Nanobody design against a bacterial integrase DNA-binding domain

The target is a bacterial integrase DNA-binding domain-containing protein: MPRTVAPLTDTEIRKSKKQRLFDGGGLMLERLPSGARIWRLRYIRPSGARNRISLGAYPEVSLANARKRRDEVRALLRKGLELRRSSSPAVDGSE

The starting nanobody (both chains are numbered sequentially): DVQLQASGGGSVQAGGSLRLSCVASQNISIDDALGWYRQVPGSQRERVALINIVRPDYAGSVEGRFTISRDNAKNSIYLQMNNLKPEDSAVYYCRAIMDDDYWGQGTQVTVSS

The predicted pose of the binder on its target:
């Protein structure tokens, strides 16, 4: 789990020029080289690898909807949606 | 530098079907968000469908008629469009949100009454 951070506000999102803003629970808003602002969910695979899931673009996906999508994805990850094949996870670096 | 090539547009009578395809020049991942947008002249581009890890999200006007899908092995994104209406006429663009935000050049869909 990432450290607890202060939740984002809509004002902060509108005014910030930072490349990355963090809302907690792994949710961040990232400014891409194209200028697009993309909601990402950071997570750690069972293998230990760190990945980022794309949840959609701001402002078409609001802060409230991004939080909802974060929670939905995190629930799926707890159910083991990361199992790619029905085979042993040892190949993903599990010891 | 990812290129998206959309195809499958055309002219069809109302009530007909079309299948749009979009091929990415690089591998797409389960972590990427992929979608279809459309634009009529004089309007802003609007979302038709977006899919991320497991959940498609559709514009209300197309729900139940359109189905987005993807085939990561073929680096492809699809839009199955059934029961087409004249108001569905637009240029359709595929989008891939990967390391950056990429757009296809579009494919025209024209639905005649």
């Amino acid at each position: 789990m990432p450290r607890t951070v202060a939740p984002l506000t809509d004002t902060e999102i509108r005014k910030s020029k930072k490349q990355r803003l963090f809302d907690g629970g792994g949710l961040m808003l990232e400014r891409l080289p194209s200028g697009a602002r993309i909601w990402r969910l950071r997570y750690i695979r069972p293998s230990g690898a760190r990945n980022r899931i794309s949840l959609g673009a701001y402002p078409e996906v609001s802060l409230a909807n991004a939080r909802k999508r974060r929670d939905e994805v995190r629930a799926l990850l707890r159910k083991g949606l990361e199992l790619r094949r029905s085979s042993s996870p040892a190949v993903d670096g599990s010891e | 530098d990812v290129q998206l090539q959309a195809s499958g547009g055309g002219s069809v009578q109302a009530g007909g079907s079309l299948r749009l395809s979009c091929v990415a020049s690089q591998n797409i991942s389960i972590d990427d968000a992929l979608g279809w947008y459309r634009q009529v002249p004089g309007s802003q581009r609007e979302r038709v469908a977006l899919i991320n890890i497991v959940r498609p999200d559709y514009a209300g006007s197309v729900e139940g008629r359109f189905t987005i899908s993807r085939d990561n092995a073929k680096n492809s994104i699809y839009l199955q469009m059934n029961n087409l209406k004249p108001e569905d006429s637009a240029v359709y663009y595929c989008r891939a949100i990967m390391d950056d935000d990429y757009w296809g050049q579009g494919t025209q869909v024209t639905v005649s009454s």

All structures and outcomes below are computed by a structural model, and none has been checked by experiment.

Round 1. Q: What does I30W/R95W do to the starting nanobody, which is the first parent? A: It ranks far worse, and the model cannot place it reliably on the target. In the parent, I30 in CDR1 has no lasting contact, while R95 in CDR3 forms a salt bridge with the target's loop residue E60. Tryptophan cannot supply that charge, though either bulky replacement could contribute to the drop.

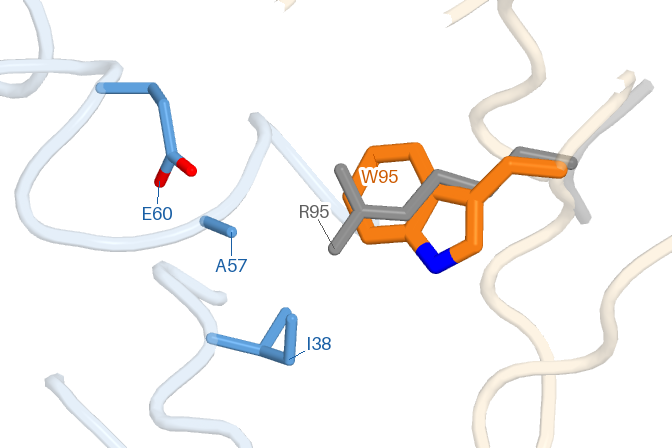
R95W near target I38, A57 and E60, with the old side chain gray, the new one orange and target residues blue. Each close-up shows one of several predicted models, with close polar atoms joined by dashes; the text counts only contacts that most of the models share.

Round 2. Q: How does R95W/D100T, both in CDR3, compare with the parent? A: It is inferior by the score. W95 rests against target A57 and gives up the salt bridge to E60. D100 lay against target P33 and hydrogen-bonded to S34, whereas T100 only grazes L32 and P33. The binder's D101 takes over bonding to S34, but its V54 loses touch with target L76. Tryptophan can evidently fit at 95, though its new contact may be a poor exchange for a charge pair.

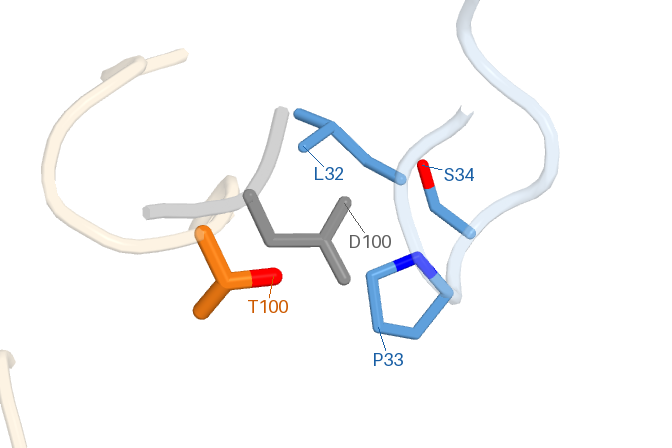
D100T beside target L32, P33 and S34.

Round 3. Q: What follows from D31V in CDR1 with D99A in CDR3? A: The pair is predicted to be strongly deleterious, leaving no dependable binding geometry. D31 hydrogen-bonds to target Y43 and N51, forms a salt bridge with R45 and pairs backbone to backbone with S54. D99 merely brushes target L32 and R40. Valine has no polar side-chain group, so position 31 is the likelier cause.

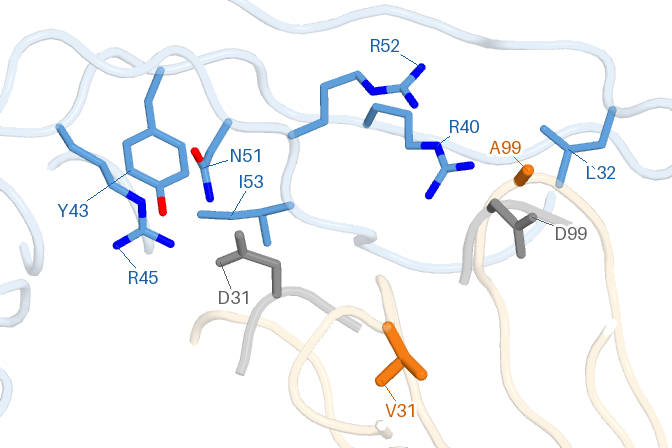
D31V/D99A laid onto the parent's pose, near target R40, Y43, R45 and N51.

Round 4. Q: How does the binder fare with I53T/I97V? A: It ranks much worse, and its placement becomes uncertain. The binder's I53, in CDR2, lies against the target's own I53. I97, in CDR3, covers target strand residues I38, S54 and G56, and its backbone bonds to S54. Both replacements remove nonpolar surface, which probably leaves these patches less well filled.

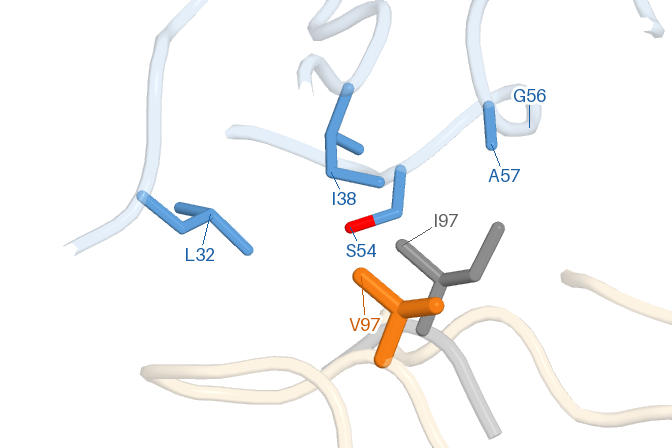
I97V near target I38, S54 and G56.

Round 5. Q: What is the effect of D57G in CDR2 together with R95Y? A: By the model, this variant is far less likely to bind, and no convincing complex emerges. D57 pairs with R69 on a target helix, and R95 with target E60. Neither glycine nor tyrosine can keep a salt bridge, but their shares in the loss cannot be separated.

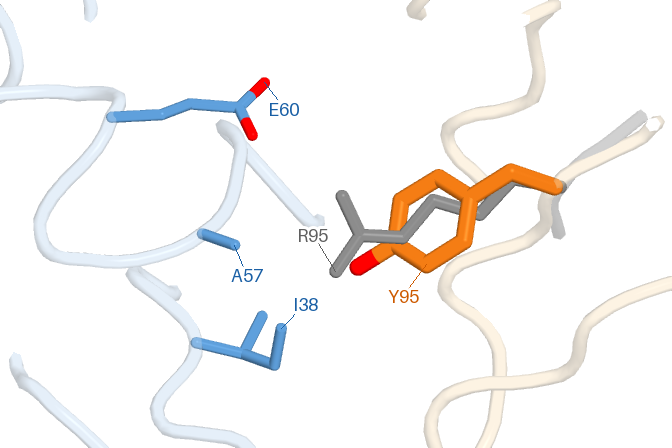
R95Y laid onto the parent's pose, near target I38, A57 and E60.

Round 6. Q: What happens with the polar replacements R95S/D100N? A: The design is far inferior by the score and has no well-defined position on the target. Asparagine could in principle preserve D100's hydrogen bonds to target S34. Serine is too short and lacks the charge to stand in for R95 opposite target E60, which makes it the stronger suspect.

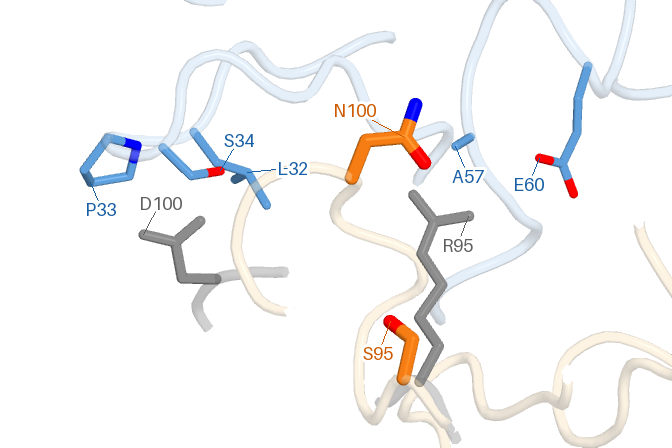
R95S/D100N laid onto the parent's pose, near target P33, S34, A57 and E60.

Round 7. Q: And with the nonpolar replacements R95I/D100F? A: These also rank far worse, without a trustworthy docking arrangement. Neither side chain can make the parent's polar links to target E60 and S34. Every variant lacking R95 has fallen behind, which suggests that its charge matters, although each has carried a second replacement.

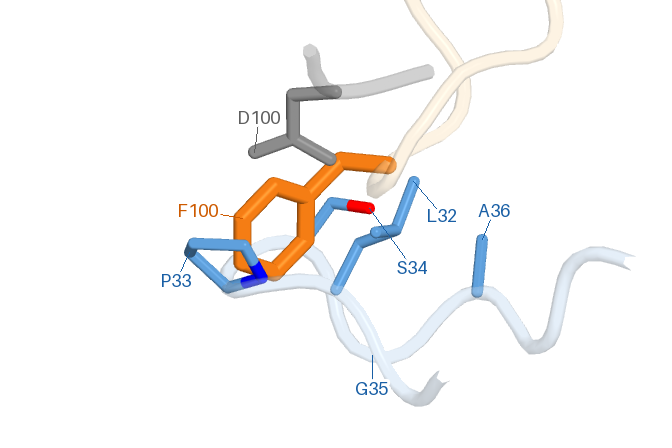
D100F laid onto the parent's pose, near target L32, P33 and S34.

Round 8. Q: What does D31N in CDR1 do alongside N52D in CDR2? A: The pair is predicted to be beneficial, and this design becomes the parent. N31 keeps the hydrogen bond to target N51, the contact with target I53 and the backbone pairing with S54, while giving up Y43 and R45. N52 only skimmed target S54 and L55, but D52 forms a salt bridge with R69. The binder's R47 is no longer close to the like-charged R69, though its R55 now sits near target K68 and R69. The backbone of binder D99 also gains a bond to target R40. The new salt bridge is a plausible source of the gain, but neither replacement is tested alone.

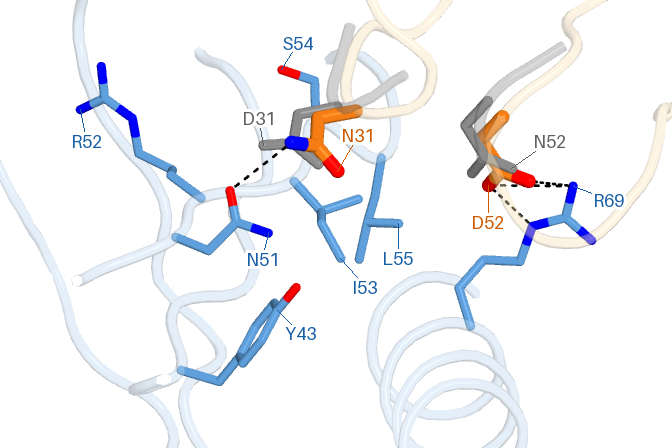
D31N/N52D among target N51, I53, S54, L55 and R69.

Round 9. Q: How does N31E/D101K compare with the new parent? A: It ranks far worse, and the model settles on no reliable complex. Glutamate is longer than either aspartate or asparagine and may not suit the spot beside target N51 and I53. In CDR3, lysine reverses the charge of D101, which rests on target A36. Either could be responsible.

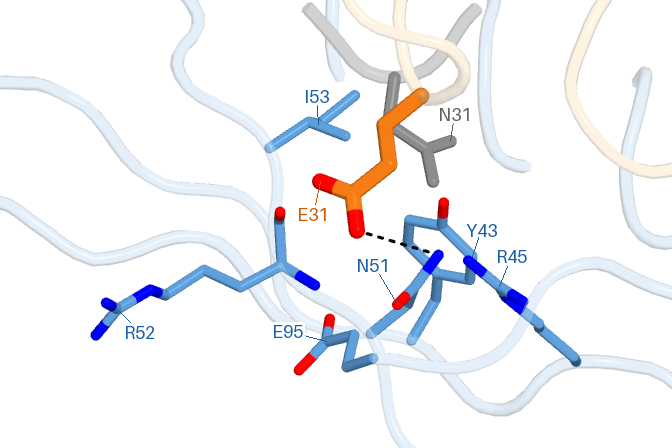
N31E near target Y43, R45, N51 and I53.

Round 10. Q: What comes of R55Y in CDR2 with D100R? A: The model makes binding much less likely and leaves the binder's position in doubt. Although R55 sits near positive target residues, it lies along R69, bonds to it through the backbone and forms a salt bridge with target E72. Tyrosine forfeits that charge pair, while arginine at 100 puts a long side chain where aspartate bonded to target S34.

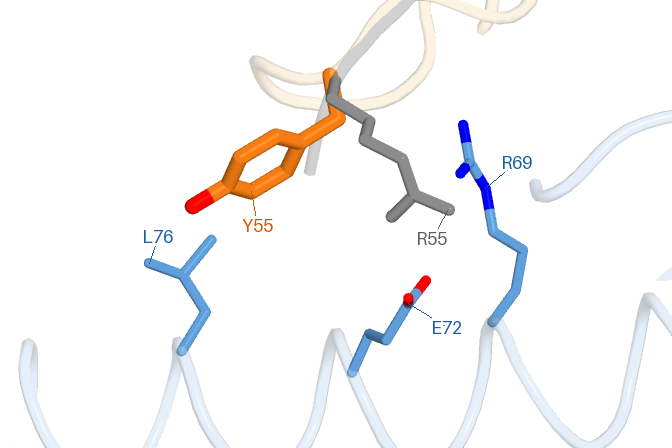
R55Y laid onto the parent's pose, near target R69, E72 and L76.

Round 11. Q: Where does I97L/D100Y stand against the parent? A: It is inferior by the score. L97 retains target I38 and G56 and the backbone bond to S54, but no longer nestles against S54. Y100 drops the hydrogen bond to target S34 and hardly reaches L32. Leucine is the same size as isoleucine, so the altered contact at 97 may reflect where the side chain branches.

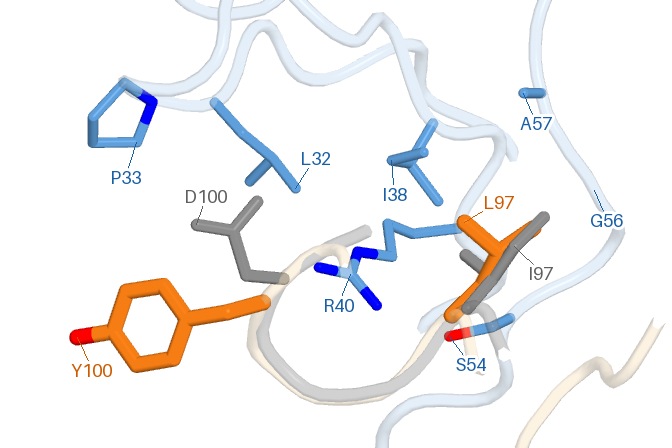
I97L/D100Y near target L32, I38, S54 and G56.

Round 12. Q: What does I53V/I97F do? A: It is predicted to be highly deleterious, and the docking becomes unreliable. Valine shortens the side chain that meets target I53, while phenylalanine puts a rigid ring over target I38, S54 and G56. Both remain nonpolar, so these sites seem to depend on shape as well as hydrophobicity, at least at one of the two.

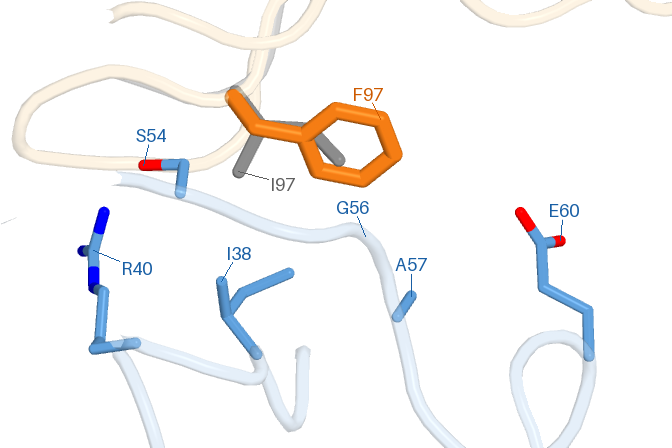
I97F laid onto the parent's pose, near target I38, S54 and G56.

Round 13. Q: What is the result of D52N/P56A, both in CDR2? A: It ranks worse. Restoring asparagine removes the salt bridge to target R69, and A56 loses proline's faint contact with that residue. The binder's R47 is again close to R69, and the backbone bond from D99 to target R40 disappears. This supports a role for an acid facing R69, though losing proline's stiffness may also matter.

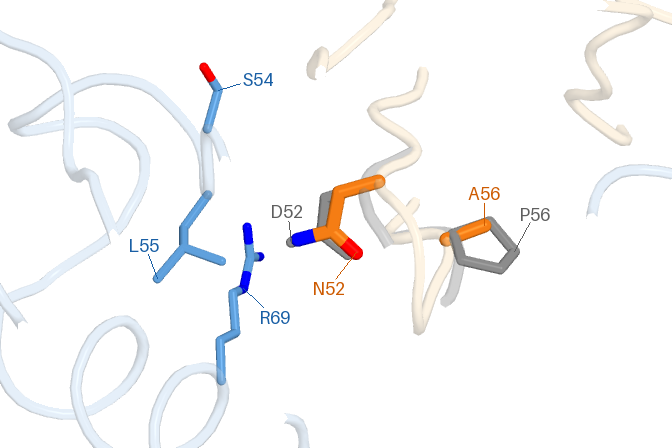
D52N/P56A near target S54, L55 and R69, with the parent laid onto the new pose.

Round 14. Q: How does A33Q in CDR1 perform with I97H? A: The design is far inferior by the score. Q33 keeps alanine's contact with target S54 and adds a hydrogen bond to the backbone of G56. H97, like leucine before it, holds target I38, G56 and the backbone bond but loses the close fit against S54. These modest changes do not explain so large a drop, although burying polar groups could be costly.

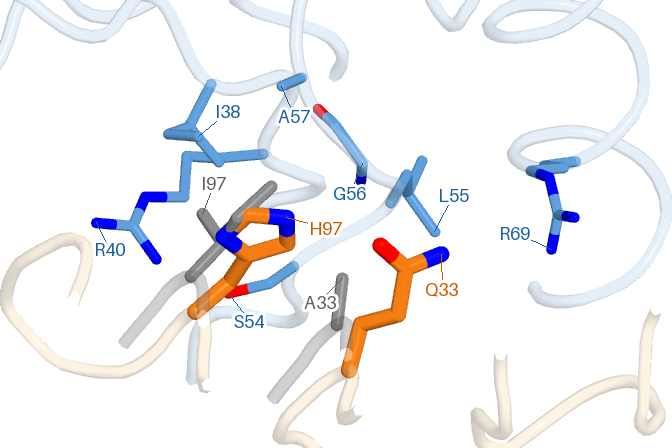
A33Q/I97H near target I38, S54 and G56.

Round 15. Q: What happens with D32N in CDR1 and I53R? A: The variant is much less likely to bind, by the model, which finds no secure placement for it. D32 has only a glancing contact with target S54. Arginine brings a long, charged side chain to the nonpolar site at target I53, and is probably the greater disturbance.

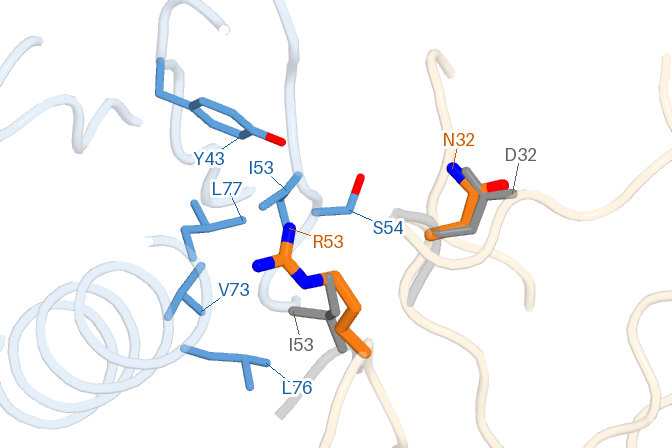
D32N/I53R laid onto the parent's pose, near target I53, S54, V73 and L76.

Round 16. Q: What does D99R/D100G do to CDR3? A: It is superior by the score and becomes the parent. R99 keeps the backbone hydrogen bond to target R40. G100 gives up the bond to target S34 and only brushes L32 and R40, so that bond is dispensable here. The contacts offer no clear reason for the gain. Glycine may let the loop turn more easily, or the shift in charge may help.

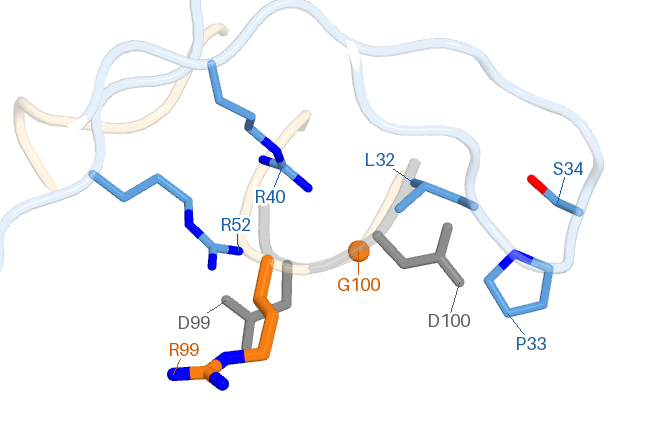
D99R/D100G near target L32, S34 and R40.

Round 17. Q: How does S29T in CDR1 with D57T compare with this parent? A: The pair is predicted to be neutral and is not carried forward. Neither serine nor threonine at 29 makes a persistent contact. D57, which formed a salt bridge in the starting design, now only grazes target R69, and threonine does the same. With D52 serving R69, the acid at 57 appears to be spare.

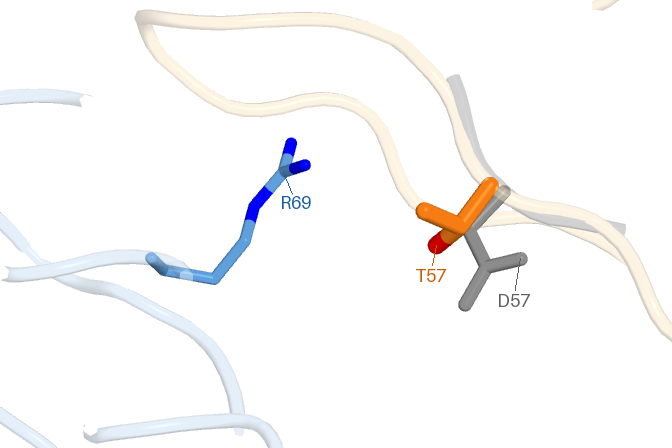
D57T beside target R69.

Round 18. Q: What is the effect of S29T/D52T? A: It ranks about the same, so the parent stays. T29 again has no steady contact, and T52 leans on target L55 in place of pairing with R69. The binder shifts, its R55 leaves R69, and its D57 resumes the salt bridge. That handover may offset the loss, suggesting that either position can supply the acid.

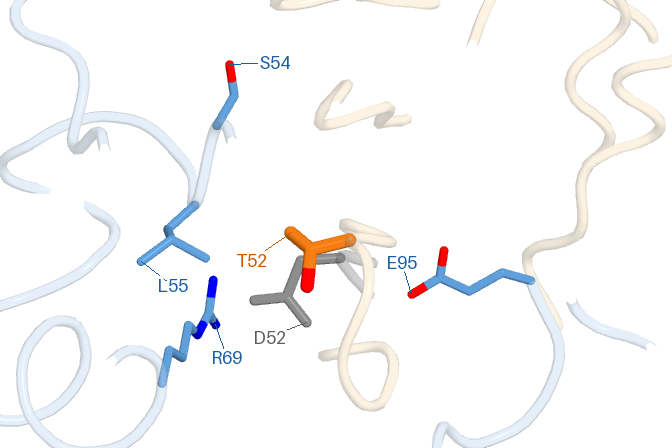
D52T near target S54, L55 and R69.

The best design comes from round 16 and carries D31N/N52D/D99R/D100G. It ranks far better than the start, and its predicted interface is moderately confident: DVQLQASGGGSVQAGGSLRLSCVASQNISINDALGWYRQVPGSQRERVALIDIVRPDYAGSVEGRFTISRDNAKNSIYLQMNNLKPEDSAVYYCRAIMRGDYWGQGTQVTVSS

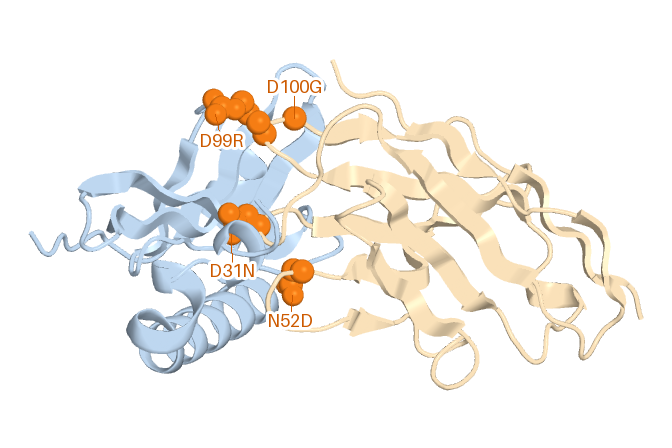
The final complex, with the target pale blue, the binder pale orange and side chains that differ from the start as orange spheres.

What does this target want from a binder? Along its strands, the predictions favor a short polar residue at binder position 31, with asparagine bonding to target N51 and pairing through its backbone with S54. They favor a small A33 against target S54, isoleucine at 97 over target I38, S54 and G56, and backbone bonds from binder 98 and 99 to target R40. Nearby, the best-ranked CDR3 has R99 followed by glycine, with D101 resting on target A36.

Toward the helix, the predictions favor nonpolar side chains: binder I53 against target I53 and V73, and binder V54 against target E72, V73 and L76. They also favor matched charges, with an acid at 52 or 57 for target R69, R55 for target E72, and R95 for target E60, supported by a hydrogen bond from framework Y37.

The changes to avoid, on these predictions, are removing R95 or R55, reshaping either interface isoleucine, placing valine or glutamate at 31, and leaving target R69 without an acidic partner. Because the replacements all come in pairs, each preference for a single position remains an inference.